# Fitting a helix to a DUF2004 domain

A tryptophan lies on a strand at the heart of this binding site, with nonpolar side chains beside it and acidic ones around the rim. The target is a bacterial DUF2004 domain-containing protein, and the binder is a helical miniprotein of 76 residues. All structures and changes in binding described here are predictions, and none is a measurement.

Target sequence: MSKINHEFFGEIDTEKGVDEQFGEKLDDVRVLWEEEYNGIMTTLWYDSGYEFKVGVLDTFAEFLRNSENYFEKAKEALKCYLKVDDEYIVFHKEELELDISDEICEFVEQMKIEEISLWAGENLISVDFMINPEESDQILCVKFNDSLEVESVDWES

Starting binder: MSEEERAFRIIRIFVRYYKRYAGDERMARIYKYALRFLVRRGRLSVEELLRVIREIFLEHLRSEELFEEFLREARS

Predicted structure:
């Protein structure tokens, strides 16, 4: 079943996606839906190496509809991460010499969400936080599992 | 540096070249996230990543010369 109508995502095509210009090696990964949702670029991905289960769309829709609550959970995870490992803060203060707070709560409140990636197949949600997108390409990625609980925080460049 | 860390550095350099020479911000973003995802999942080795990137340079930028310039930077 390649074409699906979903009450939140509308019509999607799991075989064609919305853009098929990835080249042969990337044919397994496709964009099914893309929207600037509440000011944040949000993308529904499908890795066709996995079976597509329509029910995951309900989980992703719940995340987006309730995103303010999930963003607060993500920020709490970021604070816990930075209390254990503050190298992200240290890098931006010392190596990039940015004018940012080194107080963890204030630092996390200054971070911006750049992207939300919803991965069908693996059923993973990634929320990419950056302290200063204009000056740094460094990302703290908060990942939610398919129970909508934070699974990890990873520093990704 | 781990193979994953090498791959992420390669992707960062590639995205910079793609933005500069293709001028397509949306595709640059899409390639960035697709390639990073495949690397994180162990679905794309450094060798495979470089082959995919080469195809993009040839197909979208029509320039083997730019790919070779990118490759010199990626391996420095």
């Amino acid at each position: 079943m390649s074409k699906i109508n979903h009450e939140f995502f509308g019509e999607i095509d799991t075989e064609k996606g919305v853009d098929e210009q990835f080249g042969e090696k990337l044919d397994d990964v496709r964009v099914l839906w893309e929207e600037e949702y509440n000011g944040i670029m949000t993308t529904l991905w499908y890795d066709s190496g996995y079976e597509f289960k329509v029910g995951v769309l309900d989980t992703f829709a719940e995340f987006l509809r309730n995103s303010e609550n999930y963003f607060e959970k993500a920020k709490e995870a970021l604070k816990c991460y930075l209390k254990v490992d503050d190298e992200y803060i240290v890098f931006h203060k010392e190596e990039l010499e940015l004018d940012i707070s080194d107080e963890i709560c204030e630092f996390v409140e200054q971070m911006k969400i750049e992207e939300i990636s919803l991965w069908a197949g693996e059923n993973l949600i990634s929320v990419d936080f950056m302290i200063n997108p204009e000056e740094s390409d460094q990302i703290l990625c908060v990942k939610f599992n398919d129970s909508l609980e934070v699974e990890s925080v990873d520093w990704e460049s | 540096m781990s193979e994953e860390e090498r791959a992420f550095r390669i992707i960062r350099i590639f995205v910079r070249y793609y933005k500069r020479y293709a001028g397509d911000e949306r595709m640059a973003r899409i390639y960035k996230y697709a390639l990073r995802f495949l690397v994180r999942r162990g679905r794309l080795s450094v060798e495979e990543l470089l082959r995919v990137i080469r195809e993009i340079f040839l197909e979208h930028l029509r320039s083997e010369e730019l790919f070779e310039e990118f490759l010199r930077e990626a391996r420095s």

The binder's helix 2 makes most of the contacts, laying I30, Y33 and A34 on that tryptophan, target W45. Each mutant is built on and compared with the current lead, initially the starting binder. Mutations always refer to the binder.

## Arginines facing the acidic rim

The first mutant, R26E+R43K, is predicted to be deleterious. In the current lead, R26 on helix 2 forms salt bridges with target D19 and E34, while R43, in a loop, pairs with target D47. The mutant cannot be placed reliably on the target. Putting a carboxylate beside two others is the likelier cause, but the two mutations are not tested separately.

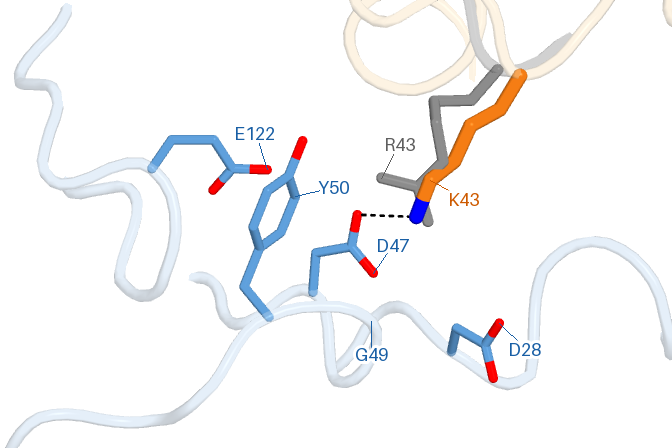
R43K is shown with the old side chain in gray, the new one in orange, and target residues, including D28 and D47, in blue. Here and below, any dashes link polar atoms that lie close in one sampled model; the text goes by what most predictions agree on, which may be fewer bonds.

R29Y, on helix 2, is also predicted to be deleterious. The arginine bridges to target E34 and E115, rests against M41 and hydrogen bonds to T43. Tyrosine still touches target E115 and finds a hydrogen bond to E114, but this probably cannot repay two lost salt bridges. Further along the helix, binder R41 trades target E122 for Y50.

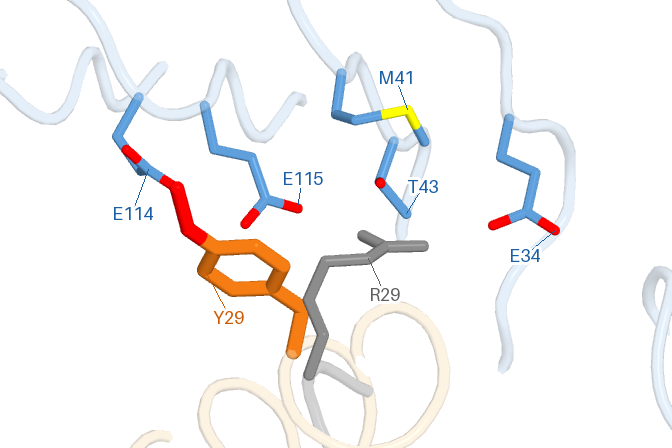
R29Y is shown with target E34, M41, T43, E114 and E115.

On helix 1, R12M has a deleterious predicted effect. Methionine cannot make the arginine's salt bridge to target D137, and no dependable model of the complex emerges. This suggests that a positive charge here helps hold the binder in position.

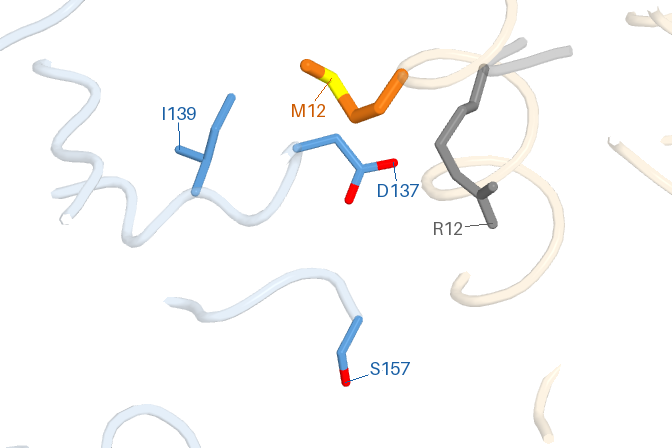
R12M appears beside target D137, I139 and S157.

K19W, on the same helix, is predicted to be neutral. Neither lysine nor tryptophan keeps a lasting contact with the target, so the large ring apparently has nothing to work with. The starting binder remains the current lead.

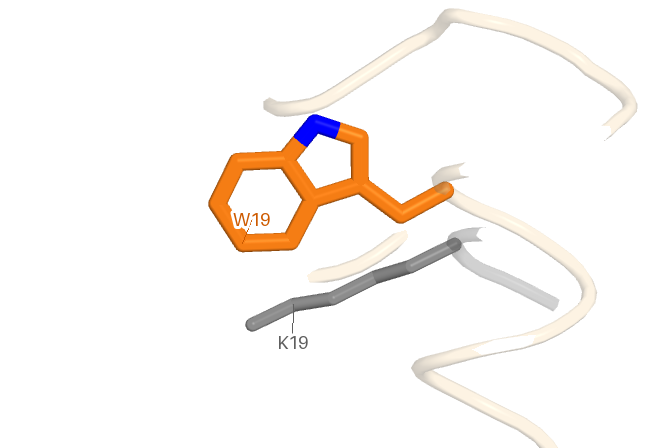
K19W is shown with no target residue close enough to draw.

## The nonpolar patch and its neighbouring loop

The prediction for Y31I is neutral. Tyrosine at this helix 2 position leans on F22 in a target loop, whereas isoleucine makes no consistent contact. That meeting of two rings therefore seems dispensable.

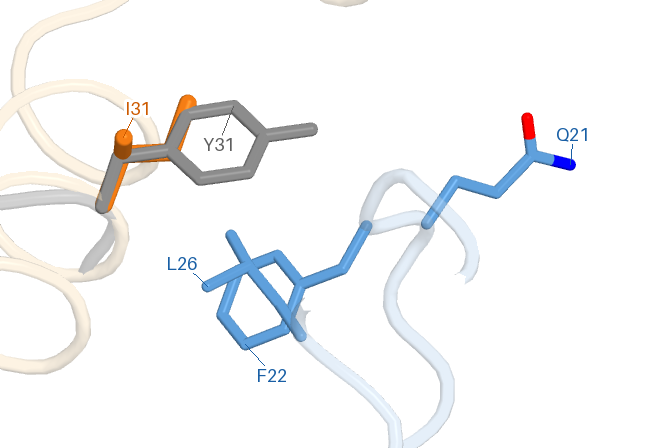
Y31I is shown near target Q21, F22 and L26.

R29Q+A34L is predicted to be deleterious. Glutamine removes the charge that pairs with target E34 and E115, while leucine adds bulk where alanine sits against target W45. Either could be responsible, and the modelled complex is too uncertain to show new contacts.

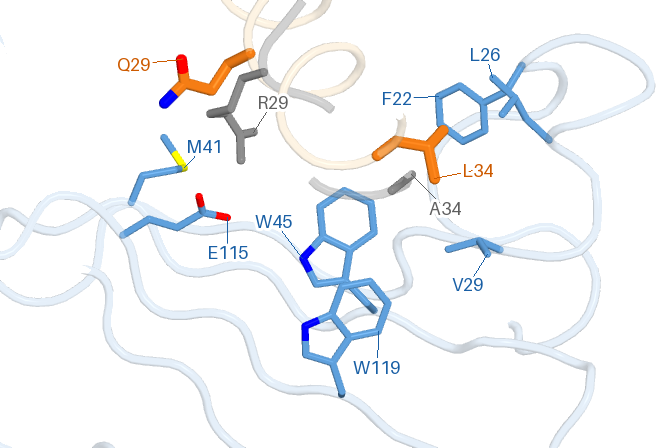
R29Q+A34L is shown with target residues including M41, W45 and E115.

On helix 3, V52Y+E55N comes out neutral in the prediction. Valine touches target L26; tyrosine instead lies against target K25 and hydrogen bonds to its backbone. Binder position 55 has no stable partner before or after. One peripheral contact seems to replace another of similar worth.

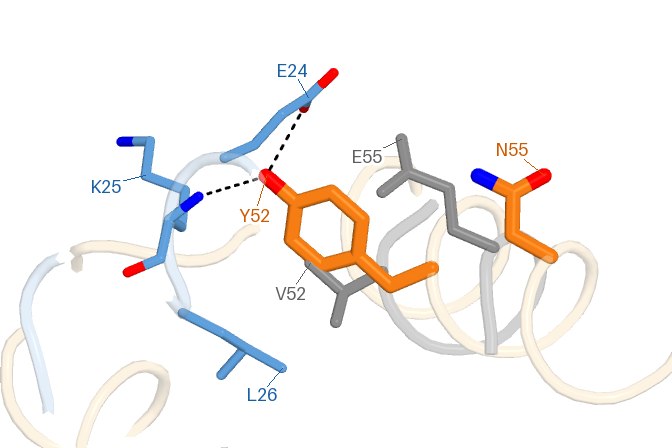
V52Y+E55N appears with target E24, K25 and L26.

Y31V+V52L is likewise predicted to be neutral. The new side chains keep the old partners, target F22 and L26 respectively. Binder I30 loses its contact with target F22 while binder I56 and H60 gain one, suggesting that this loop can be covered in several comparable ways.

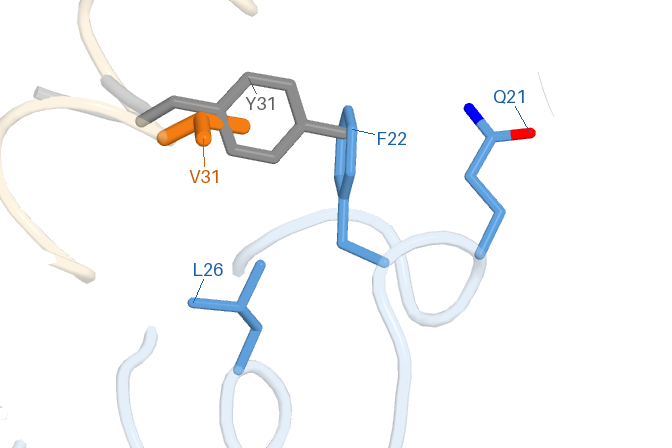
Y31V is shown beside target Q21, F22 and L26.

For Y31F+R41L, the predicted effect is neutral. Phenylalanine meets target L26 in place of F22. Leucine, near the end of helix 2, still rests on target E122 but gives up the salt bridge, and binder L44 picks up target K25. In this combination, the bridge appears expendable.

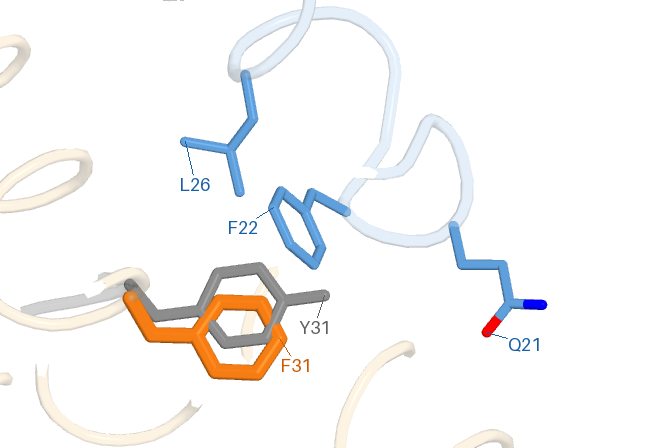
Y31F is drawn with target Q21, F22 and L26.

M27Q, early in helix 2, is predicted to be neutral as well. Methionine lies against target F22, which glutamine only grazes. Again, an individual contact with this ring seems to count for little.

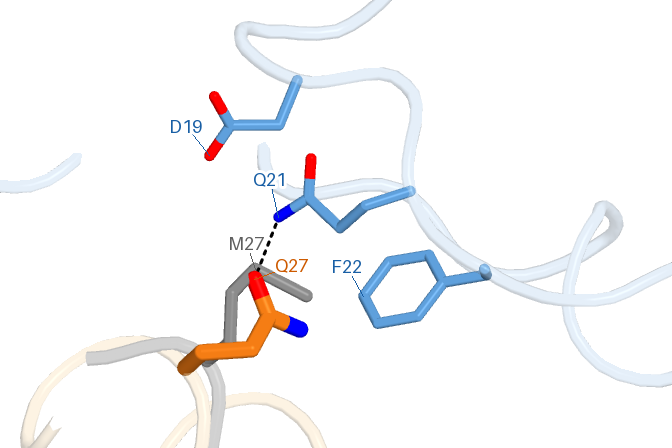
M27Q is shown near target D19, Q21 and F22.

F8Y+A34W is predicted to be strongly deleterious. In the current lead, F8 on helix 1 only brushes target S157, while A34 sits directly on target W45. The mutant has no convincing bound arrangement. An indole probably cannot fit where a methyl group did, although a contribution from F8Y is not excluded.

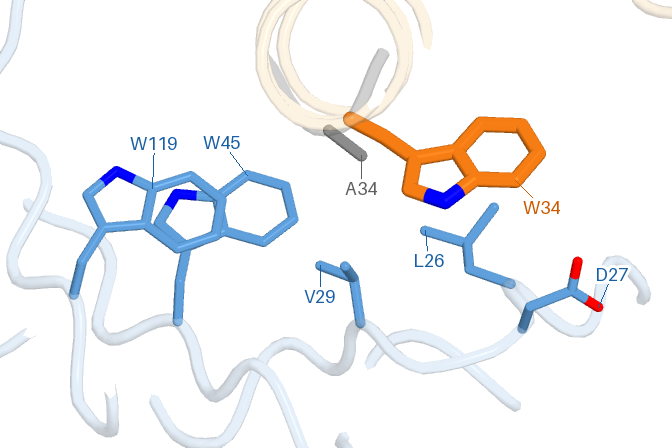
A34W is shown among target L26, D27, V29, W45 and W119.

Y31F+A34V gives a neutral prediction. Valine keeps target W45 and also reaches F22, L26 and V29, and the new phenylalanine touches target F22 and L26. Binder L38, meanwhile, loses target V29. There seems to be room for modest growth at position 34, but the added contacts bring no net gain. None of the mutations so far is carried forward.

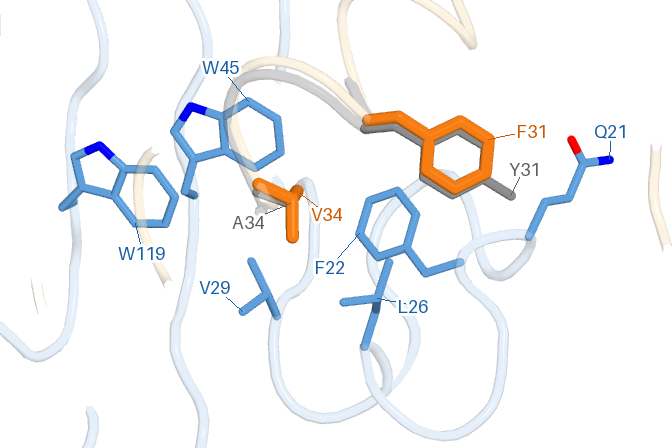
Y31F+A34V appears with target residues including F22, L26, V29 and W45.

## Around target D47, W119 and the C-terminus

R12K+F37A is predicted to be beneficial. Lysine preserves the salt bridge to target D137. On helix 2, phenylalanine presses against target D47, W119 and E122, whereas alanine touches only W119, and binder R41 gains a salt bridge to target D47. Withdrawing a nonpolar ring from two carboxylates may help, since burying charges without partners is costly, but neither mutation is isolated. Both pass into the current lead.

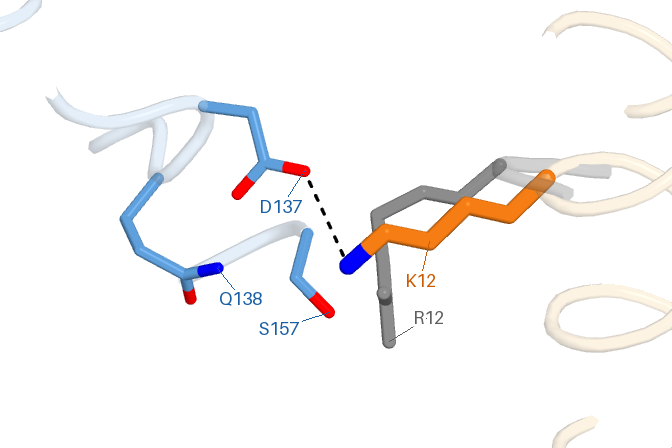
R12K is shown with target D137, Q138 and S157.

The predicted effect of R26S+R36A is strongly deleterious. Binder R26 bridges to target D19 and E34, and binder R36 to target E156; neither short replacement holds on to the target. Two positive charges leave helix 2 together, so this mutant alone cannot say which matters more.

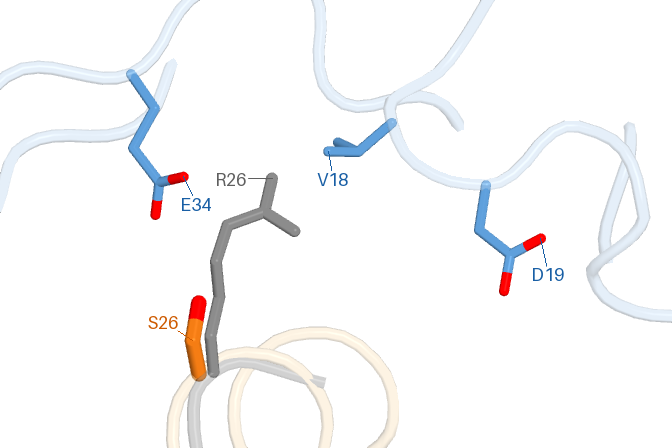
R26S appears beside target V18, D19 and E34.

A37Y is predicted to be beneficial and joins the current lead. Where alanine reaches only target W119, tyrosine lies against V29, D47 and W119 and hydrogen bonds to D47 and E122. Binder R41 gives up its bridge to target D47. The likely advantage is that a ring fills the space again, now with a hydroxyl to partner the acids.

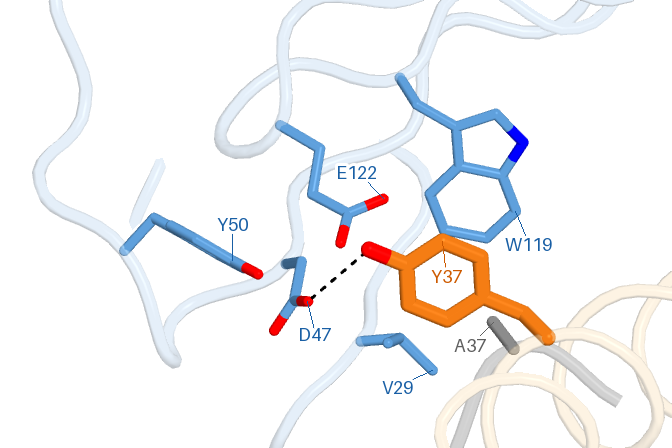
A37Y is shown among target V29, D47, Y50, W119 and E122.

For R36N, the prediction is beneficial, and this mutation is kept too. Arginine bridges to target E156 and hydrogen bonds to the backbone of S157, while asparagine has no regular target partner. However, binder K12 now touches and hydrogen bonds to target S157, binder H60 bonds to the backbone of target Q21, and binder R40 no longer sits near the like charge of target K143. The gain may thus be indirect. It also points to R26S as the likelier problem in R26S+R36A.

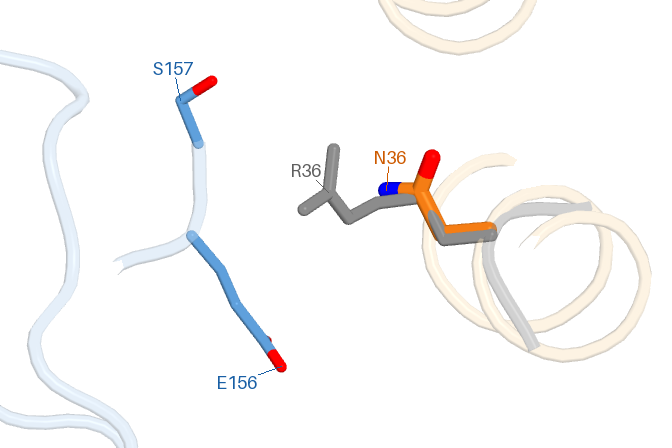
R36N is drawn with target E156 and S157.

R41F is predicted to be deleterious. Phenylalanine stays against target E122 without the salt bridge, and binder H60 loses its hydrogen bond to target Q21. Since leucine was tolerated here in an earlier double mutant, lost charge may not be the whole explanation. The bulkier ring or the changed surroundings could also matter.

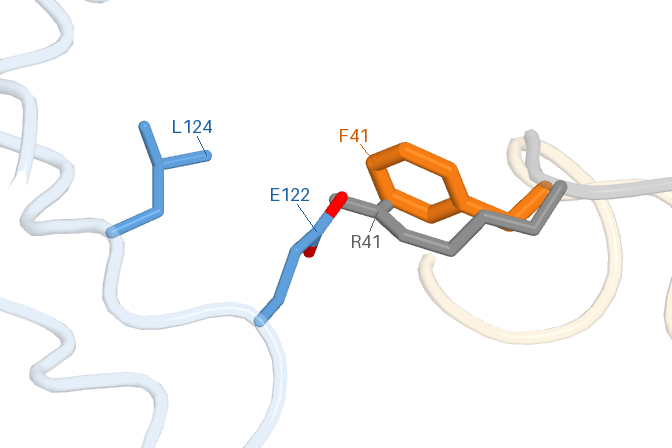
R41F is shown next to target E122 and L124.

Y37F has a strongly deleterious predicted effect. The ring contacts target D47, W119 and E122, but both hydrogen bonds and the contact with target V29 are gone. A new salt bridge from binder E59 to target K25 does not compensate. Because the side chains differ only by a hydroxyl, this is good evidence that a ring beside these acids needs its polar tip.

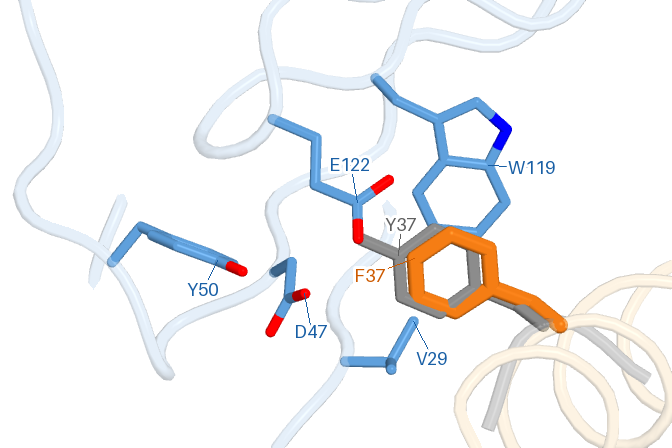
Y37F appears among target V29, D47, Y50, W119 and E122.

## Helix 1 away from the target

K19W, now made on the current lead, is predicted to be neutral. As before, neither side chain settles against the target, and the mutation is not kept.

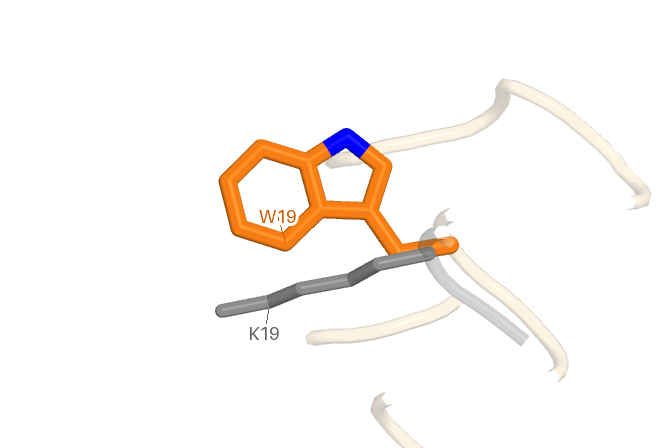
K19W is drawn with no target residue in range.

## The whole interface

The best design is R12K+R36N+F37Y relative to the starting binder. It is predicted to bind far better than the start, and its interface is modelled with confidence.

Final binder: MSEEERAFRIIKIFVRYYKRYAGDERMARIYKYALNYLVRRGRLSVEELLRVIREIFLEHLRSEELFEEFLREARS

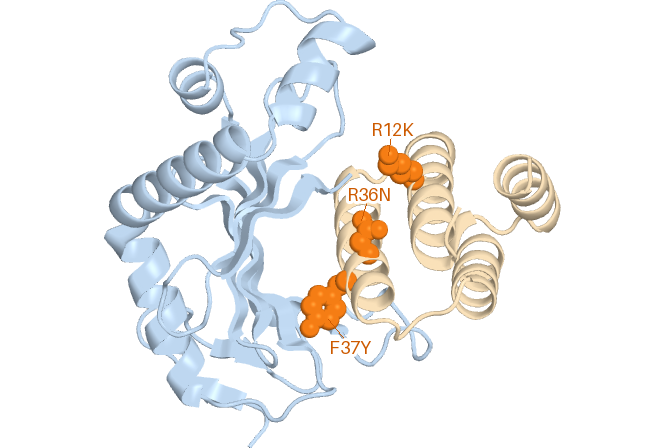
The final complex is shown with the target in pale blue, the binder in pale orange and the side chains that differ from the start as orange spheres.

The predictions favor a helix with a nonpolar centre and well-placed positive charges around it. Binder I30, Y33 and A34 cover target W45, with Y33 also hydrogen bonding to target D128, although I30 and Y33 are never varied. Position 34 accepts alanine or valine, while leucine and tryptophan appear only in deleterious double mutants. At position 37, tyrosine is the clear preference, offering a ring to target W119 and a hydroxyl to target D47 and E122.

At the rim, the predictions favor arginines at binder positions 26 and 29, facing target D19, E34 and E115, and a positive side chain at 12, facing target D137. Position 36 does better with asparagine despite losing a salt bridge, and positions 19, 27, 31 and 52 tolerate the substitutions tried. The predictions argue against removing the charge at 12, 26 or 29, crowding position 34, and placing phenylalanine against the target's acids at binder position 37 or 41.